Side-chain swaps in a minibinder against RfaH

The binder covers a long stretch of the transcription antitermination protein RfaH from Pseudoalteromonas, where loops, strands and a helix present aromatic and aliphatic side chains interspersed with charged ones. The binder has 70 residues arranged in two helices. All structures and outcomes described here are computational predictions, and none has been checked by experiment.

Target sequence: MINQRQWFVVYTKANCEKKLAEQVNKLQSGCEAFLPAIEKTKQWSDRVKVVTTPLFKSYVFVYIDGNEFQQLKRFAGFVSYIKFNNAPAVISPKEIEKIKRCVLHGHIVDVLTKRLVKGAAVEIISGSLKGYQGTLVERRSQKLVAVEVEGLEQSMVLTLPIELLKPVTEG

Starting binder sequence: NKEKIEIFIFRLIGAVFLISIYARKILEYLEKQKDKKSPEEFEKLVKKLEKEFEEFEKRQFENALDVLNQ

Backbone model:
Amino acid sequence: MINQRQWFVVYTKANCEKKLAEQVNKLQSGCEAFLPAIEKTKQWSDRVKVVTTPLFKSYVFVYIDGNEFQQLKRFAGFVSYIKFNNAPAVISPKEIEKIKRCVLHGHIVDVLTKRLVKGAAVEIISGSLKGYQGTLVERRSQKLVAVEVEGLEQSMVLTLPIELLKPVTEG
Amino acid sequence: NKEKIEIFIFRLIGAVFLISIYARKILEYLEKQKDKKSPEEFEKLVKKLEKEFEEFEKRQFENALDVLNQ
């Protein structure tokens, strides 16, 4: 039973993230929706259009209590609460703050636009990118992998845990 | 397409955040269960959650990759 507000994660219908977040933010003072996203302004003839790209497709973080938890189920675009081990997942405030800092500082976008000199070759050995090869940018306690994607004009830098990498050996 | 690649990279970083959060929740849960289960039951639980973690990880990366197919 939820008797104080905690952070939960709502899974939404496609492209309903912003709409659901707005509904939550209008619900009561003290509850909050957080939709981490990049917003870009695009020029249209005689208008300006704002395009919102969520960091997590179909996810909205919500700071709500037990009464609000039940109310959100009726909101347009609501599908479910994300679960861990058959119970709604609760996200710590520290994790929320980490995400907020990442999005607010825009550091990720700055990294995407830089060109890089290739270093040691590596292969990604786990996850959906398994088998992809990249070039290490930095050899420290944190490792960066530039993953070359066919047809790209620029090298891109991804920050990946070292556990996902294996050096390409010359045998 | 530069815009698709920027969105893909942004979504990939999001996937890493979710994977990290999920891993931490698994570790916290295992700590709570360690004293409540026999060694054999605990090992079985660890294997189950490792499999679920691998499936979760795959799904998050696939979701990020879907941007490139649009």

At the outset, the binder's first helix makes the contacts, with Phe10, Phe17 and Leu18 lying against largely nonpolar surface. The starting sequence is the first running best, and each design is made from, and compared with, the running best at that point.

Design 1 combines L12A and R24K. Binder Leu12 rests on target Leu158, while Arg24 forms a salt bridge with target Glu95 near the like-charged Lys98. The ranking is essentially unchanged, and neither swap is kept. Ala12 only grazes Leu158, and Lys24 preserves the salt bridge in a shifted pose, suggesting that either basic side chain can serve there.

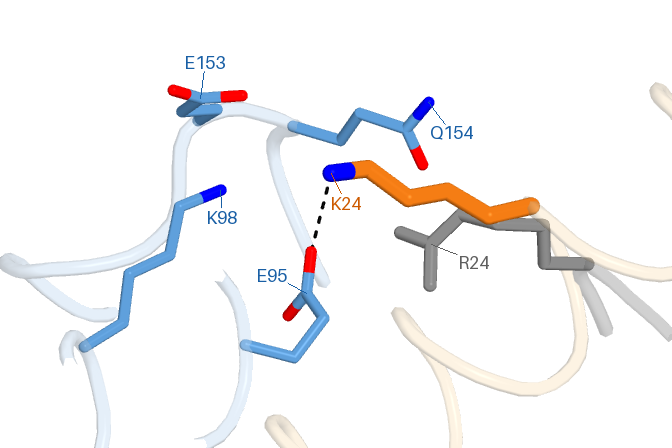
R24K is shown near target Glu95 and Lys98, with the old side chain in gray, the new one in orange and target residues in blue. The close-ups each come from a single predicted structure, whose polar contacts are dashed; the text goes by what most predictions agree on, which may be fewer bonds.

Design 2 carries E3D and I5R. Binder Glu3 pairs with target Lys42, and Ile5 has no regular partner. The swaps are predicted to be harmless, but are not retained. Asp3 pairs with target Lys40 instead, and binder Phe10 loses target Thr53 as the pose moves. The neighboring lysines appear to give an acidic residue a choice of partners.

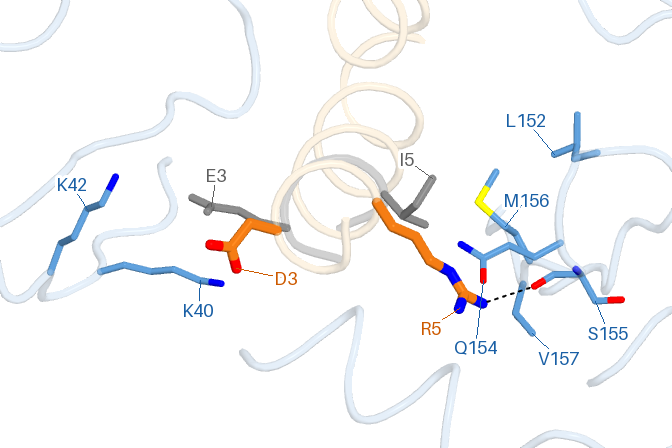
I5R and E3D appear with target Lys40, Lys42 and Met156.

Design 3 introduces F10L, I21M and F61L. Binder Phe10 lies against target Ala37, Ile38, Thr53, Pro54 and Leu55; Ile21 touches target Glu95; and the binder's Phe61, in the second helix, makes no steady contact. This design ranks worse and cannot be placed reliably on the target. Leucine may cover the broad patch less well than a ring, although the other swaps could contribute.

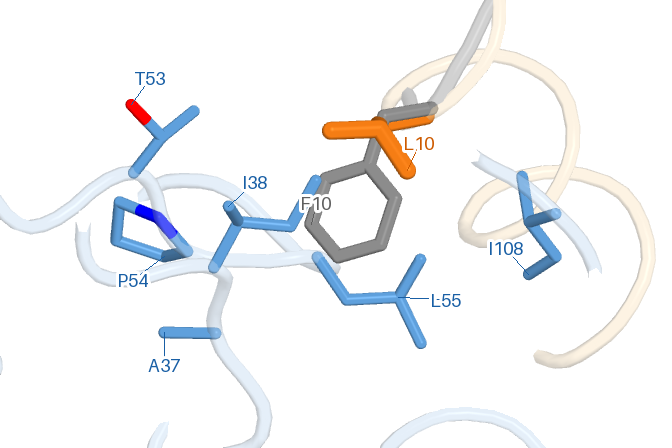
F10L is overlaid on the earlier pose, among target Ile38, Thr53, Pro54 and Leu55.

Design 4 pairs G14F with F61N. Binder Gly14 just brushes target Leu55 and Phe56, whereas binder Phe61 has no consistent partner. The modelled interaction gets far weaker, and no dependable pose emerges. A large ring in place of glycine could hold the helix off the surface, and asparagine at position 61 might disturb the binder's own packing.

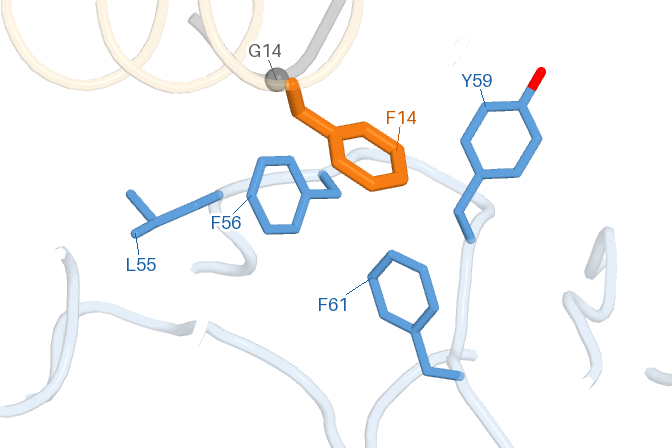
G14F is drawn beside target Leu55, Phe56, Tyr59 and Phe61.

Design 5 makes the swaps I5L, F10R and R11Q. Binder Ile5 lacks a steady contact, Phe10 covers the patch around target Pro54, and Arg11 hydrogen-bonds to that proline's backbone while leaning on target Lys57. Together they are predicted to diminish binding greatly, leaving the pose uncertain. A charge on the mostly nonpolar patch under position 10 is a plausible cause, though it is not tested alone.

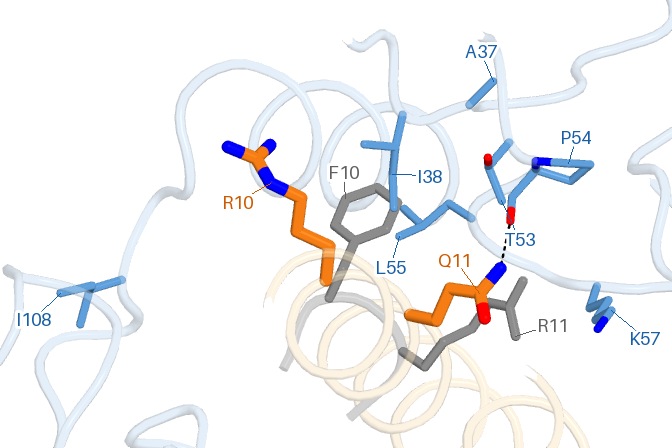
F10R and R11Q are shown with target Ile38, Pro54, Leu55 and Lys57.

Design 6 contains E6W, I7Q and I21H. Binder Glu6 forms a salt bridge with target Lys40, and the two isoleucines meet target Thr53 and Glu95, respectively. It ranks far lower, with no trustworthy placement. Removing a charge pair while making two contact residues more polar may account for the loss.

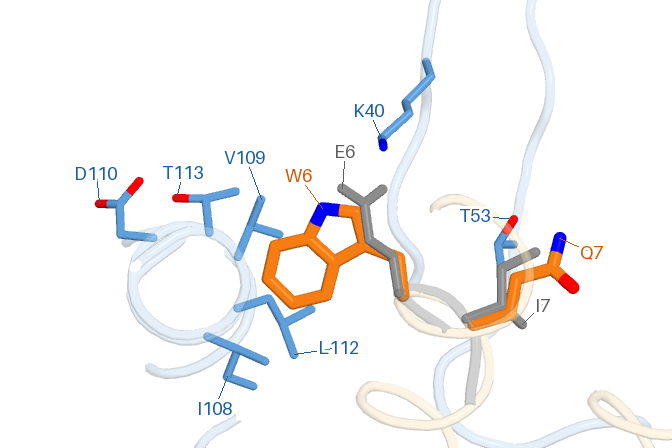
E6W and I7Q are laid onto the earlier pose near target Lys40, Thr53 and Leu112.

Design 7 brings in I5E, I9Y and K25P. Binder Ile5 has no fixed partner, Ile9 touches target Leu112, and Lys25 lies along target Phe84 and hydrogen-bonds to the Val90 backbone. The modelled interaction is about as strong as before, so the running best stands. Pro25 still meets Phe84 without the hydrogen bond, and Tyr9 has no lasting contact. In the shifted pose, binder Phe17 reaches target Ile108, and Leu18 and Ile21 reach target Phe61, perhaps offsetting lost packing on target Leu158 and Glu95.

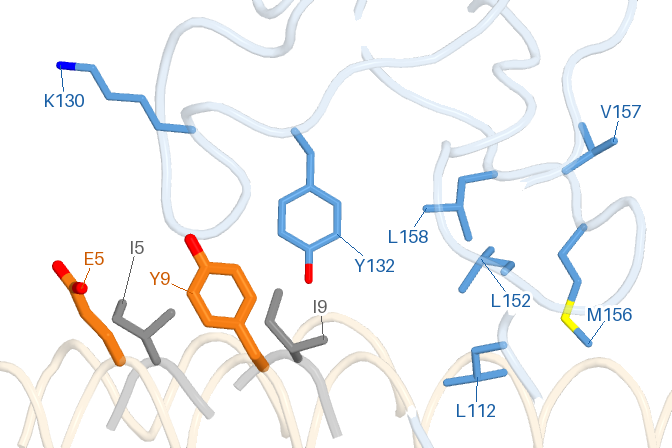
I9Y and I5E appear with target Leu112, Tyr132 and Leu158.

Design 8 joins I21M and I26V, at binder residues that touch target Glu95 and Phe84, respectively. It ranks about level and is set aside. Met21 extends to target Ile91 and Ile99 as well as Glu95, and Val26 still reaches Phe84. Both positions seem to tolerate modest nonpolar changes, which makes I21M a less likely cause of the loss in design 3.

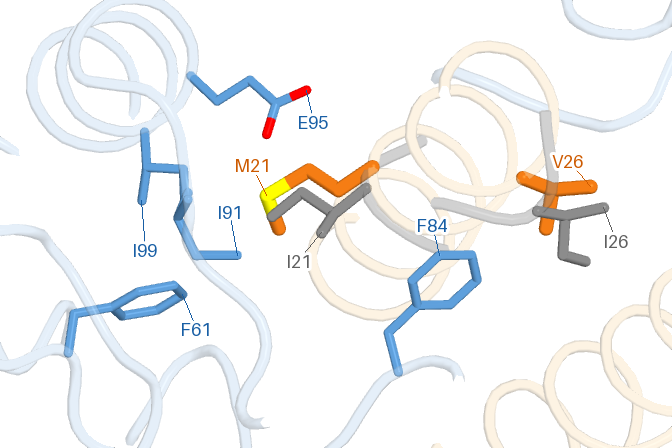
I21M and I26V are drawn with target Phe84, Ile91, Glu95 and Ile99.

Design 9 consists of R11D and K25F. Binder Arg11 and Lys25 donate hydrogen bonds to the target backbone at Pro54 and Val90. The pair is predicted to be very harmful, and the pose is unresolved. Neither new side chain can donate such a bond. Since design 7 tolerates losing the one at position 25, suspicion leans toward the short, acidic Asp11, though the bulk of Phe25 may also matter.

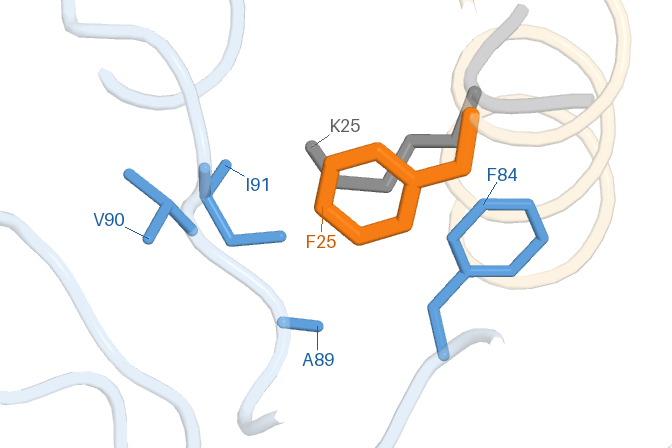
K25F is superimposed on the earlier pose beside target Phe84, Ala89 and Val90.

Design 10 combines I9Y, G14A and F17I. Binder Ile9 contacts target Leu112, Gly14 skims target Leu55 and Phe56, and Phe17 nestles among target Phe56, Lys98, Ile99 and Cys102. The result ranks far worse and lacks a reliable pose. With I9Y tolerated in design 7, crowding at position 14 or loss of the ring at position 17 is the likelier explanation.

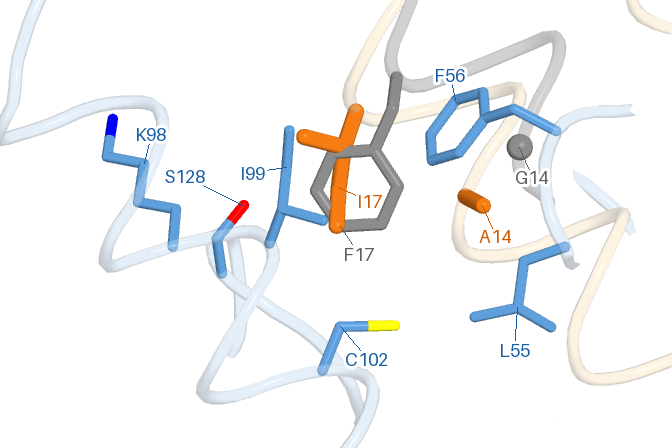
F17I and G14A are shown among target Leu55, Phe56, Ile99 and Cys102.

Design 11 carries I5P, I21Y and Y29A. Binder Ile5 makes no regular contact, Ile21 sits against target Glu95, and Tyr29 covers target Phe84 and Asn85. The modelled interaction becomes much weaker, with no clear placement. Proline could disrupt the helix, Tyr21 could be too bulky, and alanine gives up an aromatic contact; these possibilities cannot be separated.

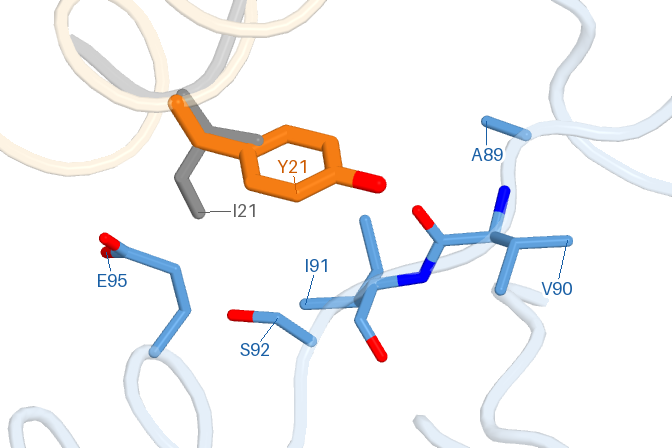
I21Y is overlaid on the earlier pose near target Ile91, Ser92 and Glu95.

Design 12 introduces L18D, K58N and F61S. Binder Leu18 presses against target Phe56 and Tyr59, while binder Lys58 and Phe61 have no steady partners. These swaps are predicted to diminish binding sharply, and the model settles on no convincing pose. Burying a carboxylate against aromatic rings is probably costly, although the binder's Phe61 is again lost too.

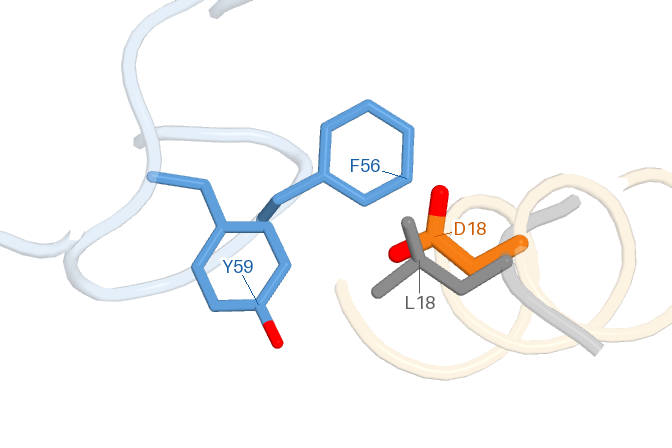
L18D is laid onto the earlier pose beside target Phe56 and Tyr59.

Design 13 makes the swaps F10Y, R11Q and Q60P. Binder Phe10 occupies the patch around target Pro54, Arg11 bonds to that residue's backbone, and Gln60 in the second helix has no steady contact. This design ranks far better and becomes the running best, carrying all three swaps forward. Tyr10 keeps the ring's contacts, Gln11 keeps the hydrogen bond without a charge, and Pro60 meets target Tyr59. As the pose shifts, binder Leu18 gains target Phe61, and Ile21 gains target Ile91 and Ile99, while binder Phe17 loses Ile99. The gain may come from engaging the second helix while preserving the chemistry of the first, but no single swap can be credited.

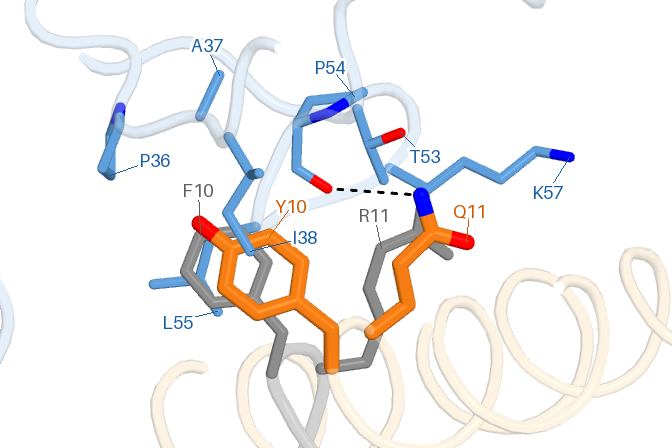
F10Y and R11Q appear with target Ile38, Thr53, Pro54 and Lys57.

Design 14 contains Y29I, L49E and E52L, all around target Asn85. Binder Tyr29 hydrogen-bonds to it and covers target Phe84, Leu49 rests against it, and Glu52 bonds to its backbone. The combination is predicted to be very harmful, and its pose is indeterminate. Isoleucine and leucine side chains cannot supply those hydrogen bonds, so the binder probably loses its hold on this loop.

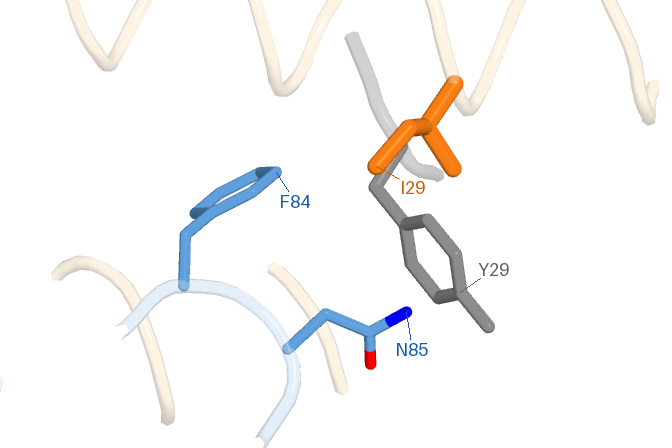
Y29I is drawn next to target Phe84 and Asn85.

Design 15 pairs G14A with R59E. Binder Gly14 lightly touches target Leu55 and Phe56, and Arg59 lies on target Tyr11. It ranks far lower. Ala14 now presses on Leu55 and Phe56, and Glu59 adds a hydrogen bond to Tyr11. Despite some new packing elsewhere, binder Ile7 and Tyr10 lose target Thr53, and Tyr10 also loses target Pro54. The added methyl group may lever the helix away, though the charge reversal could share the blame.

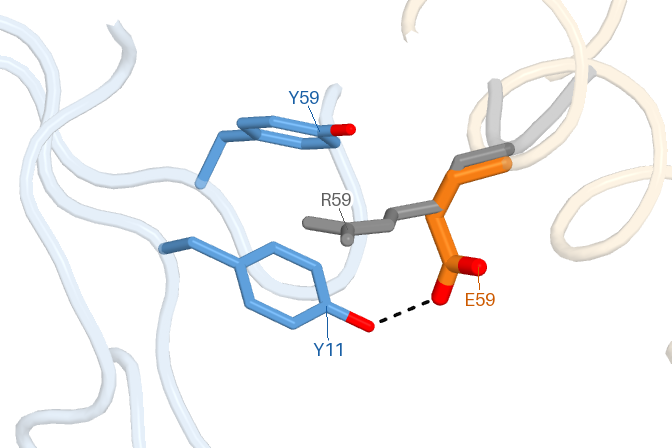
R59E is shown with target Tyr11 and Tyr59, with the old binder laid onto the new pose.

Design 16 brings together I13G, I26S and L49Y. Binder Ile13 has no consistent partner, Ile26 touches target Phe84, and Leu49 touches target Asn85. The modelled interaction weakens greatly, and no credible pose remains. Glycine may destabilize the helix, serine offers little to an aromatic ring, and tyrosine may crowd the loop.

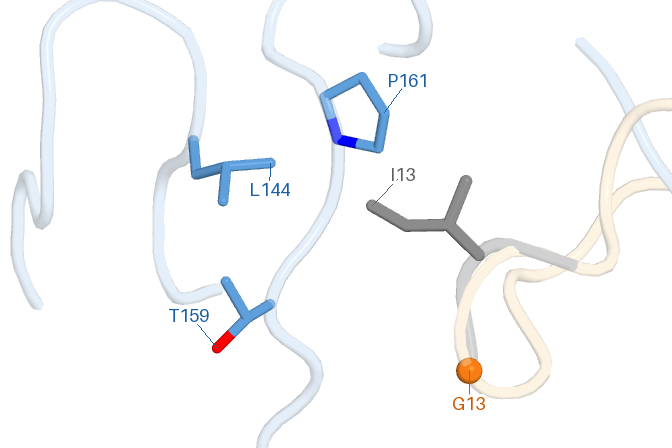
I13G is superimposed on the earlier pose with target Leu144, Thr159 and Pro161.

Design 17 combines I13L, R59Y and P60F. Binder Ile13 lacks a steady contact, while Arg59 and Pro60 rest on target Tyr11 and Tyr59, respectively. It ranks far worse and cannot be positioned with confidence. Two adjacent rings may fit poorly against the target's tyrosines, but there are no contacts to confirm this.

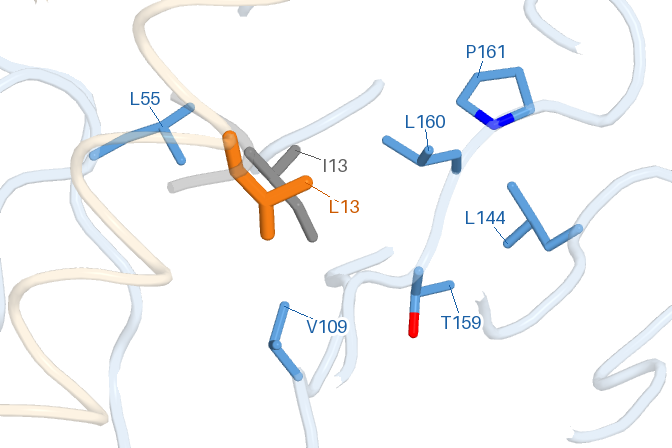
I13L appears with target Leu55, Val109 and Leu160.

Design 18 carries E57K and R59Q. Binder Glu57 has no regular partner, and Arg59 lies against target Tyr11. The pair is predicted to boost binding, and both swaps enter the running best. Gln59 keeps the packing and hydrogen-bonds to Tyr11, while binder Lys57 makes no steady contact. The pose adjusts so that binder Ile13 meets target Ser128 and Leu129, and Val16 meets target Met156. A neutral amide may suit this spot, but Glu59 also bonds to Tyr11 in design 15, so the added packing or E57K may matter as much.

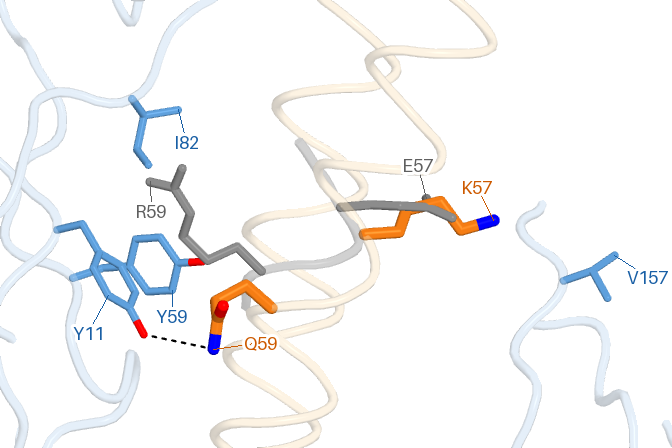
R59Q and E57K are drawn with target Tyr11, Tyr59 and Ile82.

Design 18 is the overall best. It differs from the start by F10Y, R11Q, E57K, R59Q and Q60P, ranks far higher, and has a confidently predicted interface.

Its sequence is: NKEKIEIFIYQLIGAVFLISIYARKILEYLEKQKDKKSPEEFEKLVKKLEKEFEEFKKQPFENALDVLNQ

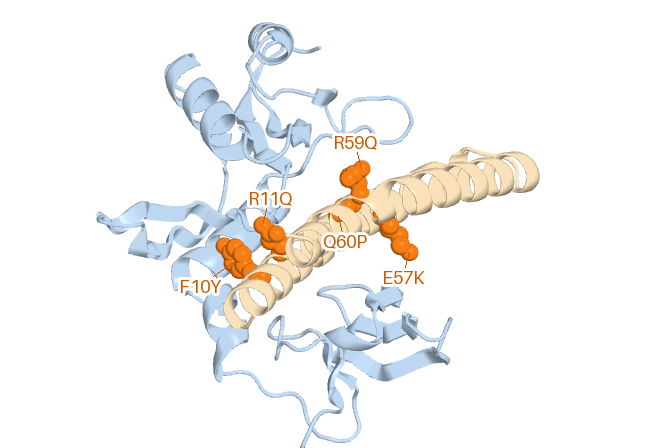
The whole final complex shows the target in pale blue and the binder in pale orange, with side chains that differ from the start as orange spheres.

For this surface of RfaH, the predictions favor a largely nonpolar first helix supported by contacts from the second, although every preference is inferred from swaps made in combination. The central binder positions are an aromatic ring at 10 over target Pro54 and Leu55, a hydrogen-bond donor at 11 for the Pro54 backbone, glycine at 14, and phenylalanine and leucine at 17 and 18 around target Phe56. Binder position 21 accepts isoleucine or methionine, and position 24 accepts arginine or lysine opposite target Glu95. The target's Phe84–Asn85 loop is served by a nonpolar residue at binder position 26 together with Tyr29, Leu49 and Glu52, while binder Gln59 and Pro60 suit target Tyr11 and Tyr59. The predictions disfavor designs that put a charge at binder position 10 or 18, add any side chain at 14, remove the rings at 10 or 17, or strip the hydrogen bonds to target Pro54 and Asn85. They also argue for caution with the binder's Phe61, since every design that replaces it ranks lower even though it makes no steady contact with the target.